# Reading a minibinder interface on bovine interleukin-2

The surface of bovine interleukin-2 covered by this binder combined helices and loops, with nonpolar side chains lying among charged ones. A 93-residue minibinder rested its second and third helices across it. All structures and outcomes here were computed, so they are plausible forecasts that no experiment has checked.

Target sequence: APTSSSTGNTMKEVKSLLLDLQLLLEKVKNPENLKLSRMHTFDFYVPKVNATELKHLKCLLEELKLLEEVLNLAPSKNLNPREIKDSMDNIKRIVLELQGSETRFTCEYDDATVNAVEFLNKWITFCQSIYSTMT

Starting binder: SIKEEYLKILREILATVEKVKNNPELVKTGWQKKRLERYEELANEIIEDVKKAPDSDEAKLELLRQEISVLKKIVAILIEAIKKYAKKIKEKQ

Folding the sequences together gives this model.
């Protein structure tokens, strides 16, 4: 397509990504959603990030697929599978748009793992940092 | 039987994880190896619970089915990521 991203479009997309991550955070904070199975206590890796750059967002996608599968296990009344899928699809669309054509970047991760709440909070903080560099 | 089907799937998952974990052309990082080991641990835990579950406990057997389904999917996700990473490293050479 001939349209290109502008700084305003990028800020709008990062804000939309931030809102989807915050929605997921509210889902995982509810203990009724995450206590039915050993699979709900799953730990996540967080990438080594030396600078706040959009290319690191691809590292979110692999771990987020994991979170999506875990959240869909024996869903509770408060965990709508369609709502989760829509948020995950939107996050994937945004991340792919924001990283552009960079295809050779390889994600590196810390040895330590964090729980789902910590994982989402770290990515929310990362997105907030990106957003602040654009203002 | 349903339990034999579950155990067959879990043993296939373990065999696949073992093959990938021990292939140095595929597993290039410590974190990937640690995650494969964690998935083996989960598979073995589920195996033990399948063996213990009474055949009449439909709720437990359904939960185990769902855990097996999720484990199979997250193993596939990790293996795909491992293959992509190994391919990118090979292309840099």
């Amino acid at each position: 397509a001939p349209t290109s991203s502008s700084t305003g479009n990028t800020m709008k997309e990062v804000k939309s990504l931030l809102l989807d991550l915050q929605l997921l955070l509210e889902k995982v904070k509810n203990p009724e959603n995450l206590k039915l199975s050993r699979m709900h206590t799953f730990d996540f890796y967080v990438p080594k990030v030396n600078a706040t750059e959009l290319k690191h967002l691809k590292c979110l996608l692999e771990e987020l697929k994991l979170l999506e599968e875990v959240l869909n296990l024996a869903p509770s009344k408060n965990l709508n599978p369609r709502e989760i899928k829509d948020s995950m699809d939107n996050i994937k669309r945004i991340v792919l748009e924001l990283q552009g054509s960079e295809t050779r970047f390889t994600c590196e991760y810390d040895d330590a793992t964090v729980n789902a709440v910590e994982f989402l909070n770290k990515w929310i903080t990362f997105c907030q940092s990106i957003y602040s560099t654009m203002t | 039987s349903i339990k034999e089907e579950y155990l067959k799937i879990l043993r296939e998952i373990l065999a696949t994880v073992e093959k990938v974990k021990n292939n140095p052309e595929l597993v290039k990082t410590g974190w990937q190896k640690k995650r494969l080991e964690r998935y083996e641990e989960l598979a073995n835990e589920i195996i033990e619970d399948v063996k213990k579950a009474p055949d009449s406990d439909e709720a437990k057997l359904e939960l185990l089915r769902q855990e097996i389904s999720v484990l199979k999917k997250i193993v596939a996700i990790l293996i795909e990521a491992i293959k992509k990473y190994a391919k990118k490293i090979k292309e840099k050479q």

Each step mutated the current lead, meaning the best design so far, and was compared with it. Mutations always refer to the binder.

## Side chains around the binding face

The first step combined D49Y and K88S. Binder Asp49 had formed a salt bridge with target Arg38, while binder Lys88 had hydrogen-bonded to the backbone of target Phe105, near the like charge of target Lys58. Predicted binding was weaker. Neither replacement held a steady contact, and the binder shifted. Losing the salt bridge was a plausible cause, although the two mutations were not separated.

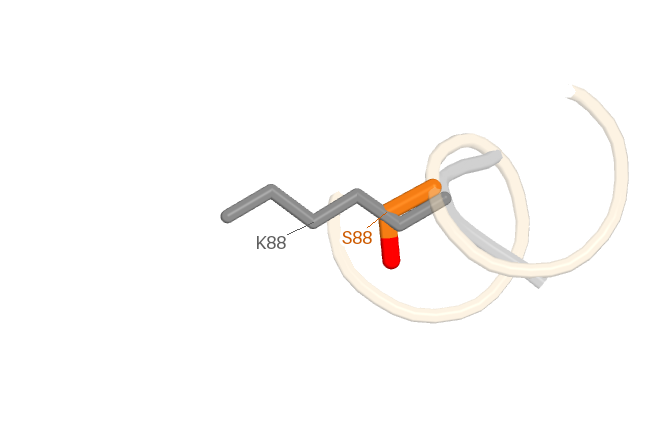
K88S is shown with the old binder overlaid on the new pose, the old side chain gray and the new orange; target residues, blue elsewhere, are too distant to appear. Here and below, any dashes link polar atoms that lie close in one sampled model; only those that persist from model to model count as bonds in the text.

Next, W31K replaced a tryptophan that had rested against target Tyr45 and Tyr109. The score was essentially unchanged, and the starting design remained the current lead. The lysine touched both rings and made a backbone hydrogen bond with Tyr45. Its long hydrocarbon stem probably supplied some of the same packing.

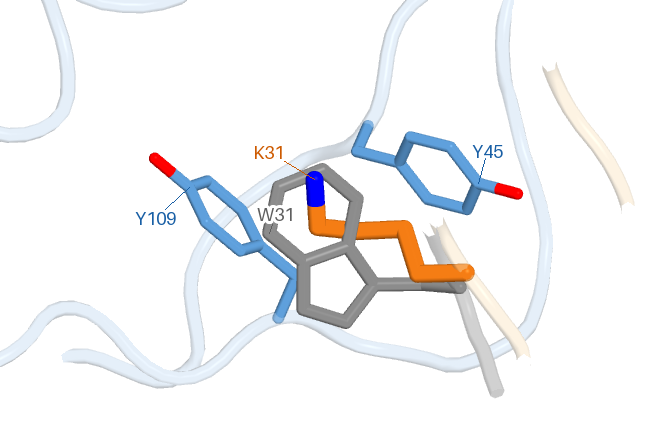
W31K is shown beside target Tyr45 and Tyr109.

I46W and Q66Y came together. Binder Ile46 had leaned on target Arg38, and binder Gln66 had touched target Leu73 and Ala74, hydrogen-bonding to the latter's backbone. The pair was far inferior by the score. In a shifted pose, the tryptophan met target Thr41 and Phe42, while the tyrosine lay along target Leu73, Ala74 and Pro75 and bonded to the backbone of target Val70. One or both rings may have been too bulky for the original fit.

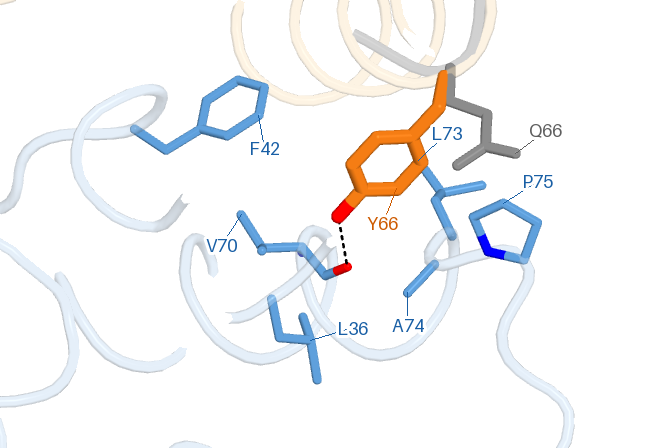
Q66Y is shown with target residues including Val70, Leu73, Ala74 and Pro75.

## Opposite target Glu63 and Glu69

Another step paired R35Y with K73N. Binder Arg35 had contacted target Phe42 and Tyr45, bonded to the backbone of target Asp43 and formed a salt bridge with target Glu63. Binder Lys73 had paired with target Glu69. Modelled binding weakened. The tyrosine touched Tyr45 and bonded to its backbone, and the asparagine hydrogen-bonded to Glu69, but both salt bridges were gone. Neutral side chains probably complemented this acidic stretch less well.

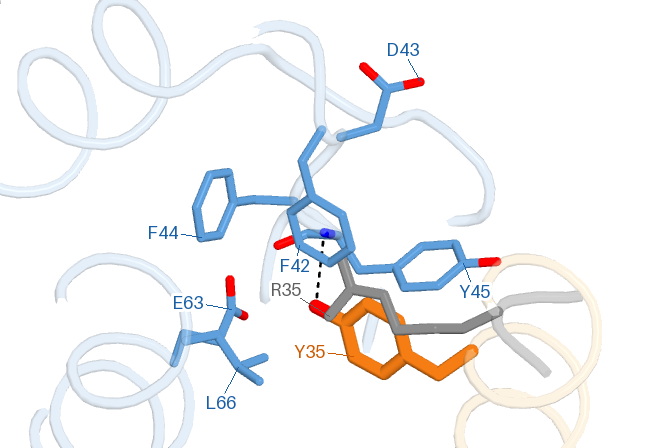
R35Y is shown among target residues including Phe42, Asp43, Tyr45 and Glu63.

K73V then removed the same partner of target Glu69, while K92W replaced a lysine that had only grazed target Thr106. This variant was inferior by the score. The valine still touched Glu69, and the tryptophan lay against target Arg104 and Thr106. The added packing apparently did not make up for the lost charge pair, though either mutation could have been responsible.

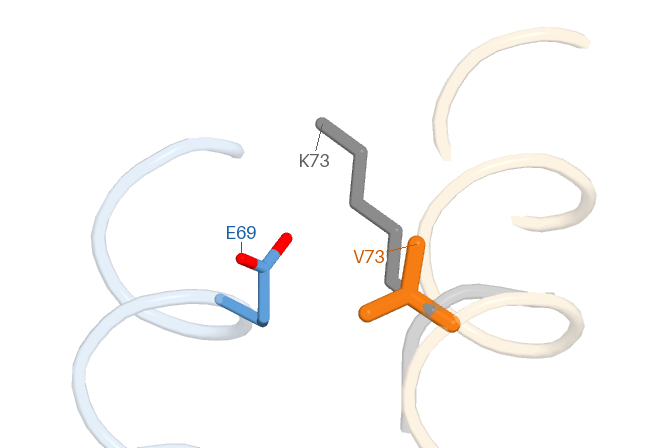
K73V is shown next to target Glu69.

## Along the binder's two contact helices

Q66K changed only the glutamine that had touched target Leu73 and bonded to the backbone of target Ala74. The result was weaker predicted binding. The lysine kept just the Leu73 contact, and binder Arg35 lost its hold on target Phe42 and the Asp43 backbone. The neutral amide may have helped seat the binder as a whole.

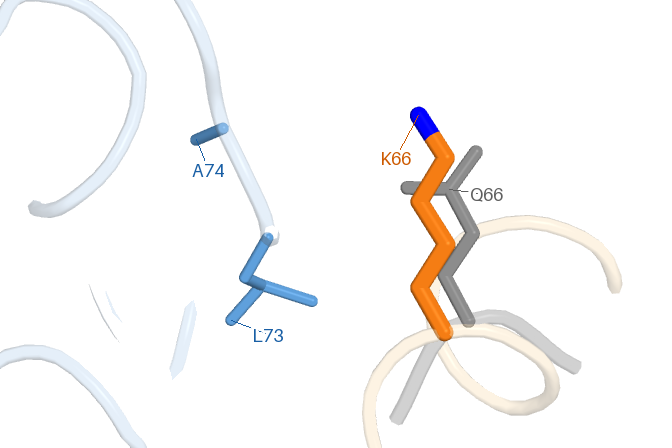
Q66K is shown with target Leu73 and Ala74.

Y85S removed a ring that had rested on target Thr106. By the score, the variant was about level with the current lead, which was retained. The serine made no lasting contact, suggesting that the tyrosine contributed little in this setting.

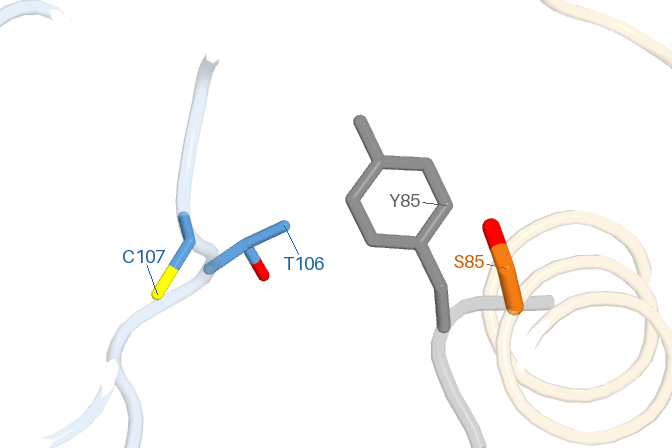
Y85S is shown near target Thr106 and Cys107.

R38S and L42F altered the second helix. The binder's own Arg38 had formed a salt bridge with target Asp43, and its Leu42 had nestled against target Arg38, Met39 and Phe42. Computed binding hardly changed, and the pair was not kept. The serine lost contact with the target, whereas the phenylalanine touched the same residues as leucine had. The bridge seemed dispensable and the ring tolerable, unless opposing effects cancelled.

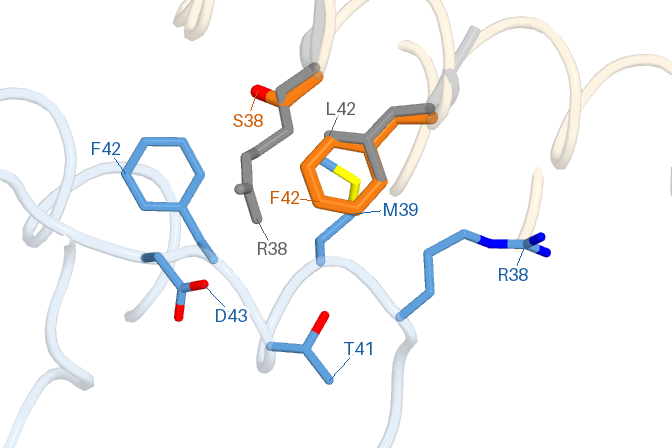
R38S and L42F are shown with target Arg38, Met39, Thr41, Phe42 and Asp43.

I74L exchanged an isoleucine, in contact with target Phe42, Leu66 and Glu69, for its isomer. The variant was slightly superior by the score and became the current lead. The leucine touched Leu66 and Glu69 without adding a partner, so the contacts did not explain the gain.

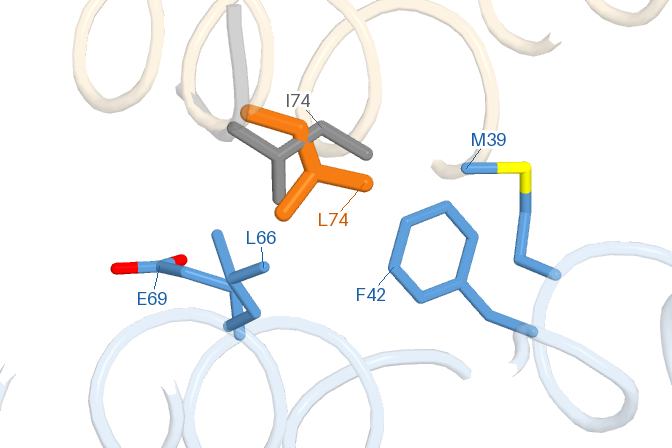
I74L is shown with target Met39, Phe42, Leu66 and Glu69.

With I74L carried forward, Q66K was tried again. Here the glutamine had still touched target Leu73 and bonded to the backbone of target Ala74. Once more, predicted binding was weaker. The lysine retained Leu73 but lost the hydrogen bond, and binder Arg35 gave up the same contacts as before, supporting the idea that this position influenced how the binder sat.

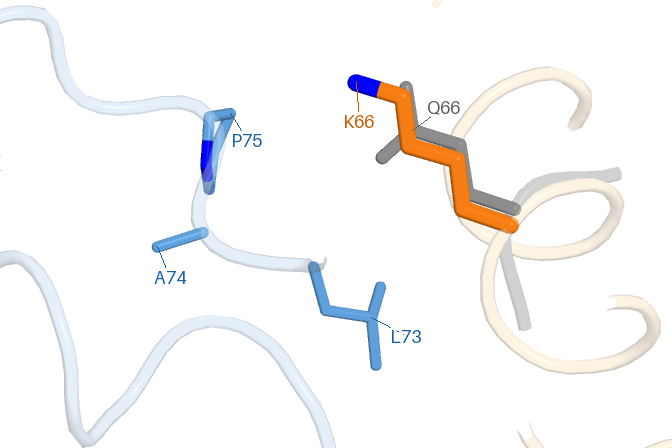
Q66K is shown beside target Leu73, Ala74 and Pro75.

K88A shortened the lysine lying near the positive charge of target Lys58. The score barely moved, and the current lead stood. The alanine only brushed target Thr106. Removing a possible repulsion was apparently not enough to help on its own.

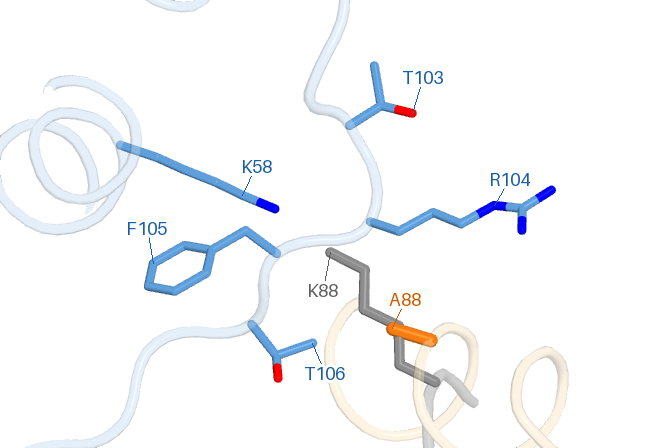
K88A is shown with target Lys58 and the loop from Thr103 to Thr106.

## Around target Tyr45 and Leu66

W31Y was combined with L74K. Binder Trp31 had contacted target Tyr45 and Tyr109, and binder Leu74 had lain against target Leu66 and Glu69. The design was far inferior by the score, and it could not be placed reliably on the target. Burying a charge beside Leu66 was the likelier problem, since lysine is costly to strip of water and binder position 31 had already tolerated a change. Neither mutation was tested alone, however.

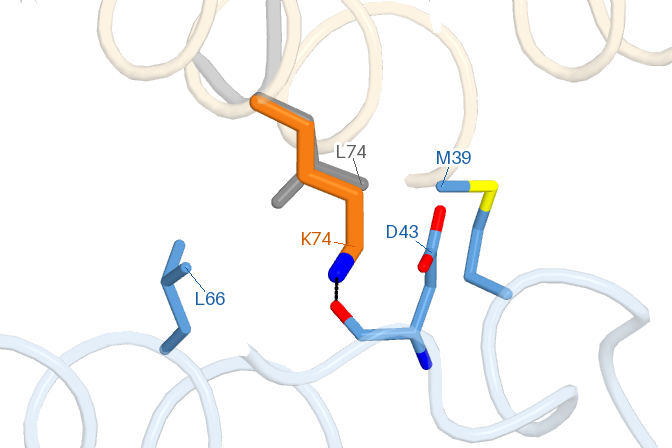
L74K is shown with target Met39, Asp43 and Leu66.

R35D reversed the charge of the arginine that had paired with target Glu63, bonded to the target's Asp43 backbone and touched its Phe42, Tyr45 and Leu66. Expected binding was far weaker, and no dependable arrangement of the complex emerged. Aspartate probably lacked the reach for that packing and would have repelled Glu63.

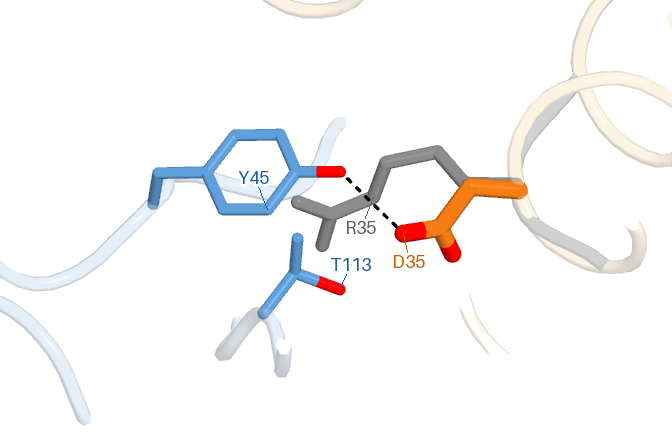
R35D is shown with target Tyr45 and Thr113.

## Target Phe42 and the loop around Thr106

Y39F and K88I were introduced together. Binder Tyr39 had rested on target Phe42, and binder Lys88 had remained near target Lys58. This design was far superior by the score, and both mutations joined I74L in the current lead. The phenylalanine kept the Phe42 contact, the isoleucine settled against target Arg104 and Thr106, and binder Leu74 now reached Phe42 too. Shedding a hydroxyl beside a nonpolar ring, adding packing on the loop, or both could explain the gain.

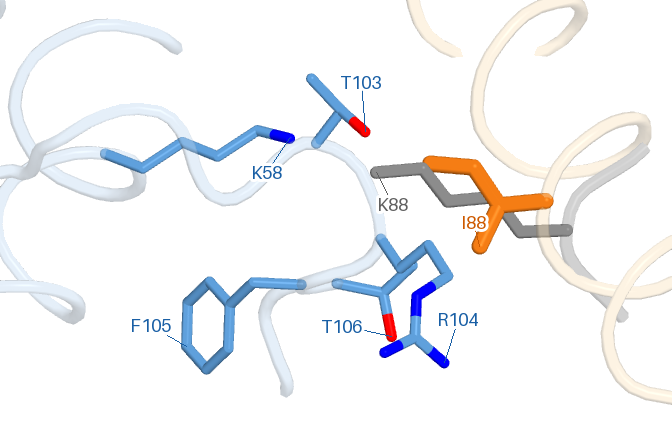
K88I is shown with target Lys58 and loop residues Thr103 to Thr106.

A81Q and K92Q followed. Binder Ala81 had made no consistent contact, while binder Lys92 had touched target Arg104 and bonded to its backbone. Predicted binding was slightly stronger, so both were carried forward. Binder Gln81 hydrogen-bonded to target Glu62, and binder Gln92 kept the backbone bond. Binder Tyr85 also gained bonds to Glu62 and the backbone of target Cys107. This polar network may have helped, as may the removal of a positive charge near Arg104.

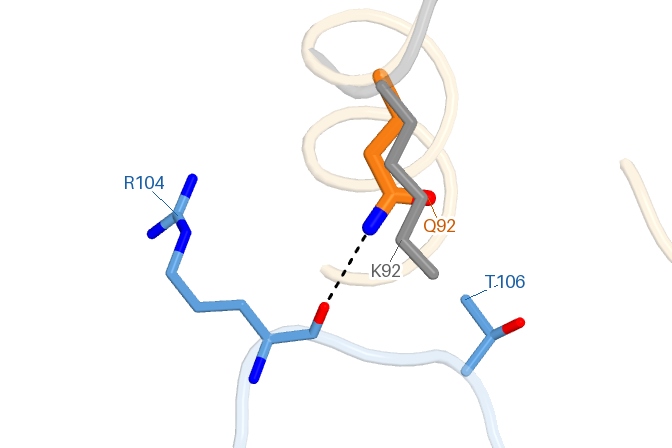
K92Q is shown beside target Arg104 and Thr106.

F39V replaced the binder ring lying against target Phe42. By the score it was slightly inferior, and it was not kept. The valine scarcely reached Phe42, and binder Leu42 lost its contact with that ring. Valine was probably too short to fill the space.

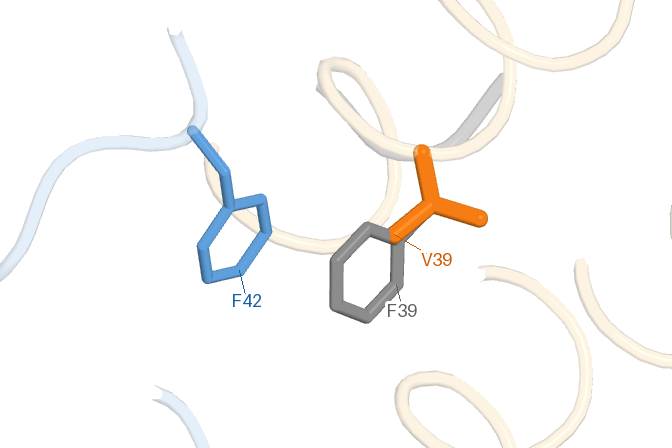
F39V is shown next to target Phe42.

## The interface as a whole

The best design carried Y39F, I74L, A81Q, K88I and K92Q. Its interface was confidently modelled, and its predicted binding was far stronger than that of the starting design.

Final binder: SIKEEYLKILREILATVEKVKNNPELVKTGWQKKRLERFEELANEIIEDVKKAPDSDEAKLELLRQEISVLKKLVAILIEQIKKYAKIIKEQQ

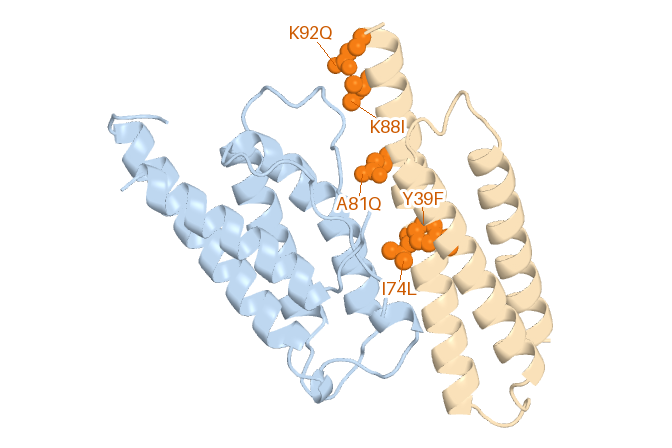
The final complex is shown with the target pale blue, the binder pale orange and the mutated side chains as orange spheres.

The predictions favored a nonpolar center over target Met39, Phe42 and Leu66, with phenylalanine at binder position 39, leucine at 74 and a sizeable hydrophobic residue at 42. Around it, they favored binder Arg35 facing target Glu63 and glutamine at binder position 66. Binder Glu45, Asp49 and Glu67 supplied acidic partners for target Arg38. Toward target Glu62 and the Arg104 to Cys107 loop, the preferred combination was binder Ile88 for packing with Gln81, Tyr85 and Gln92 for hydrogen bonds, although their separate shares were unresolved.

The predictions argued most directly against aspartate at binder position 35, lysine at 66 and, mildly, valine at 39. Paired mutations also suggested avoiding a charge at 74, bulky rings at 46 and 66 together, and the replacement of binder Asp49 or Lys73.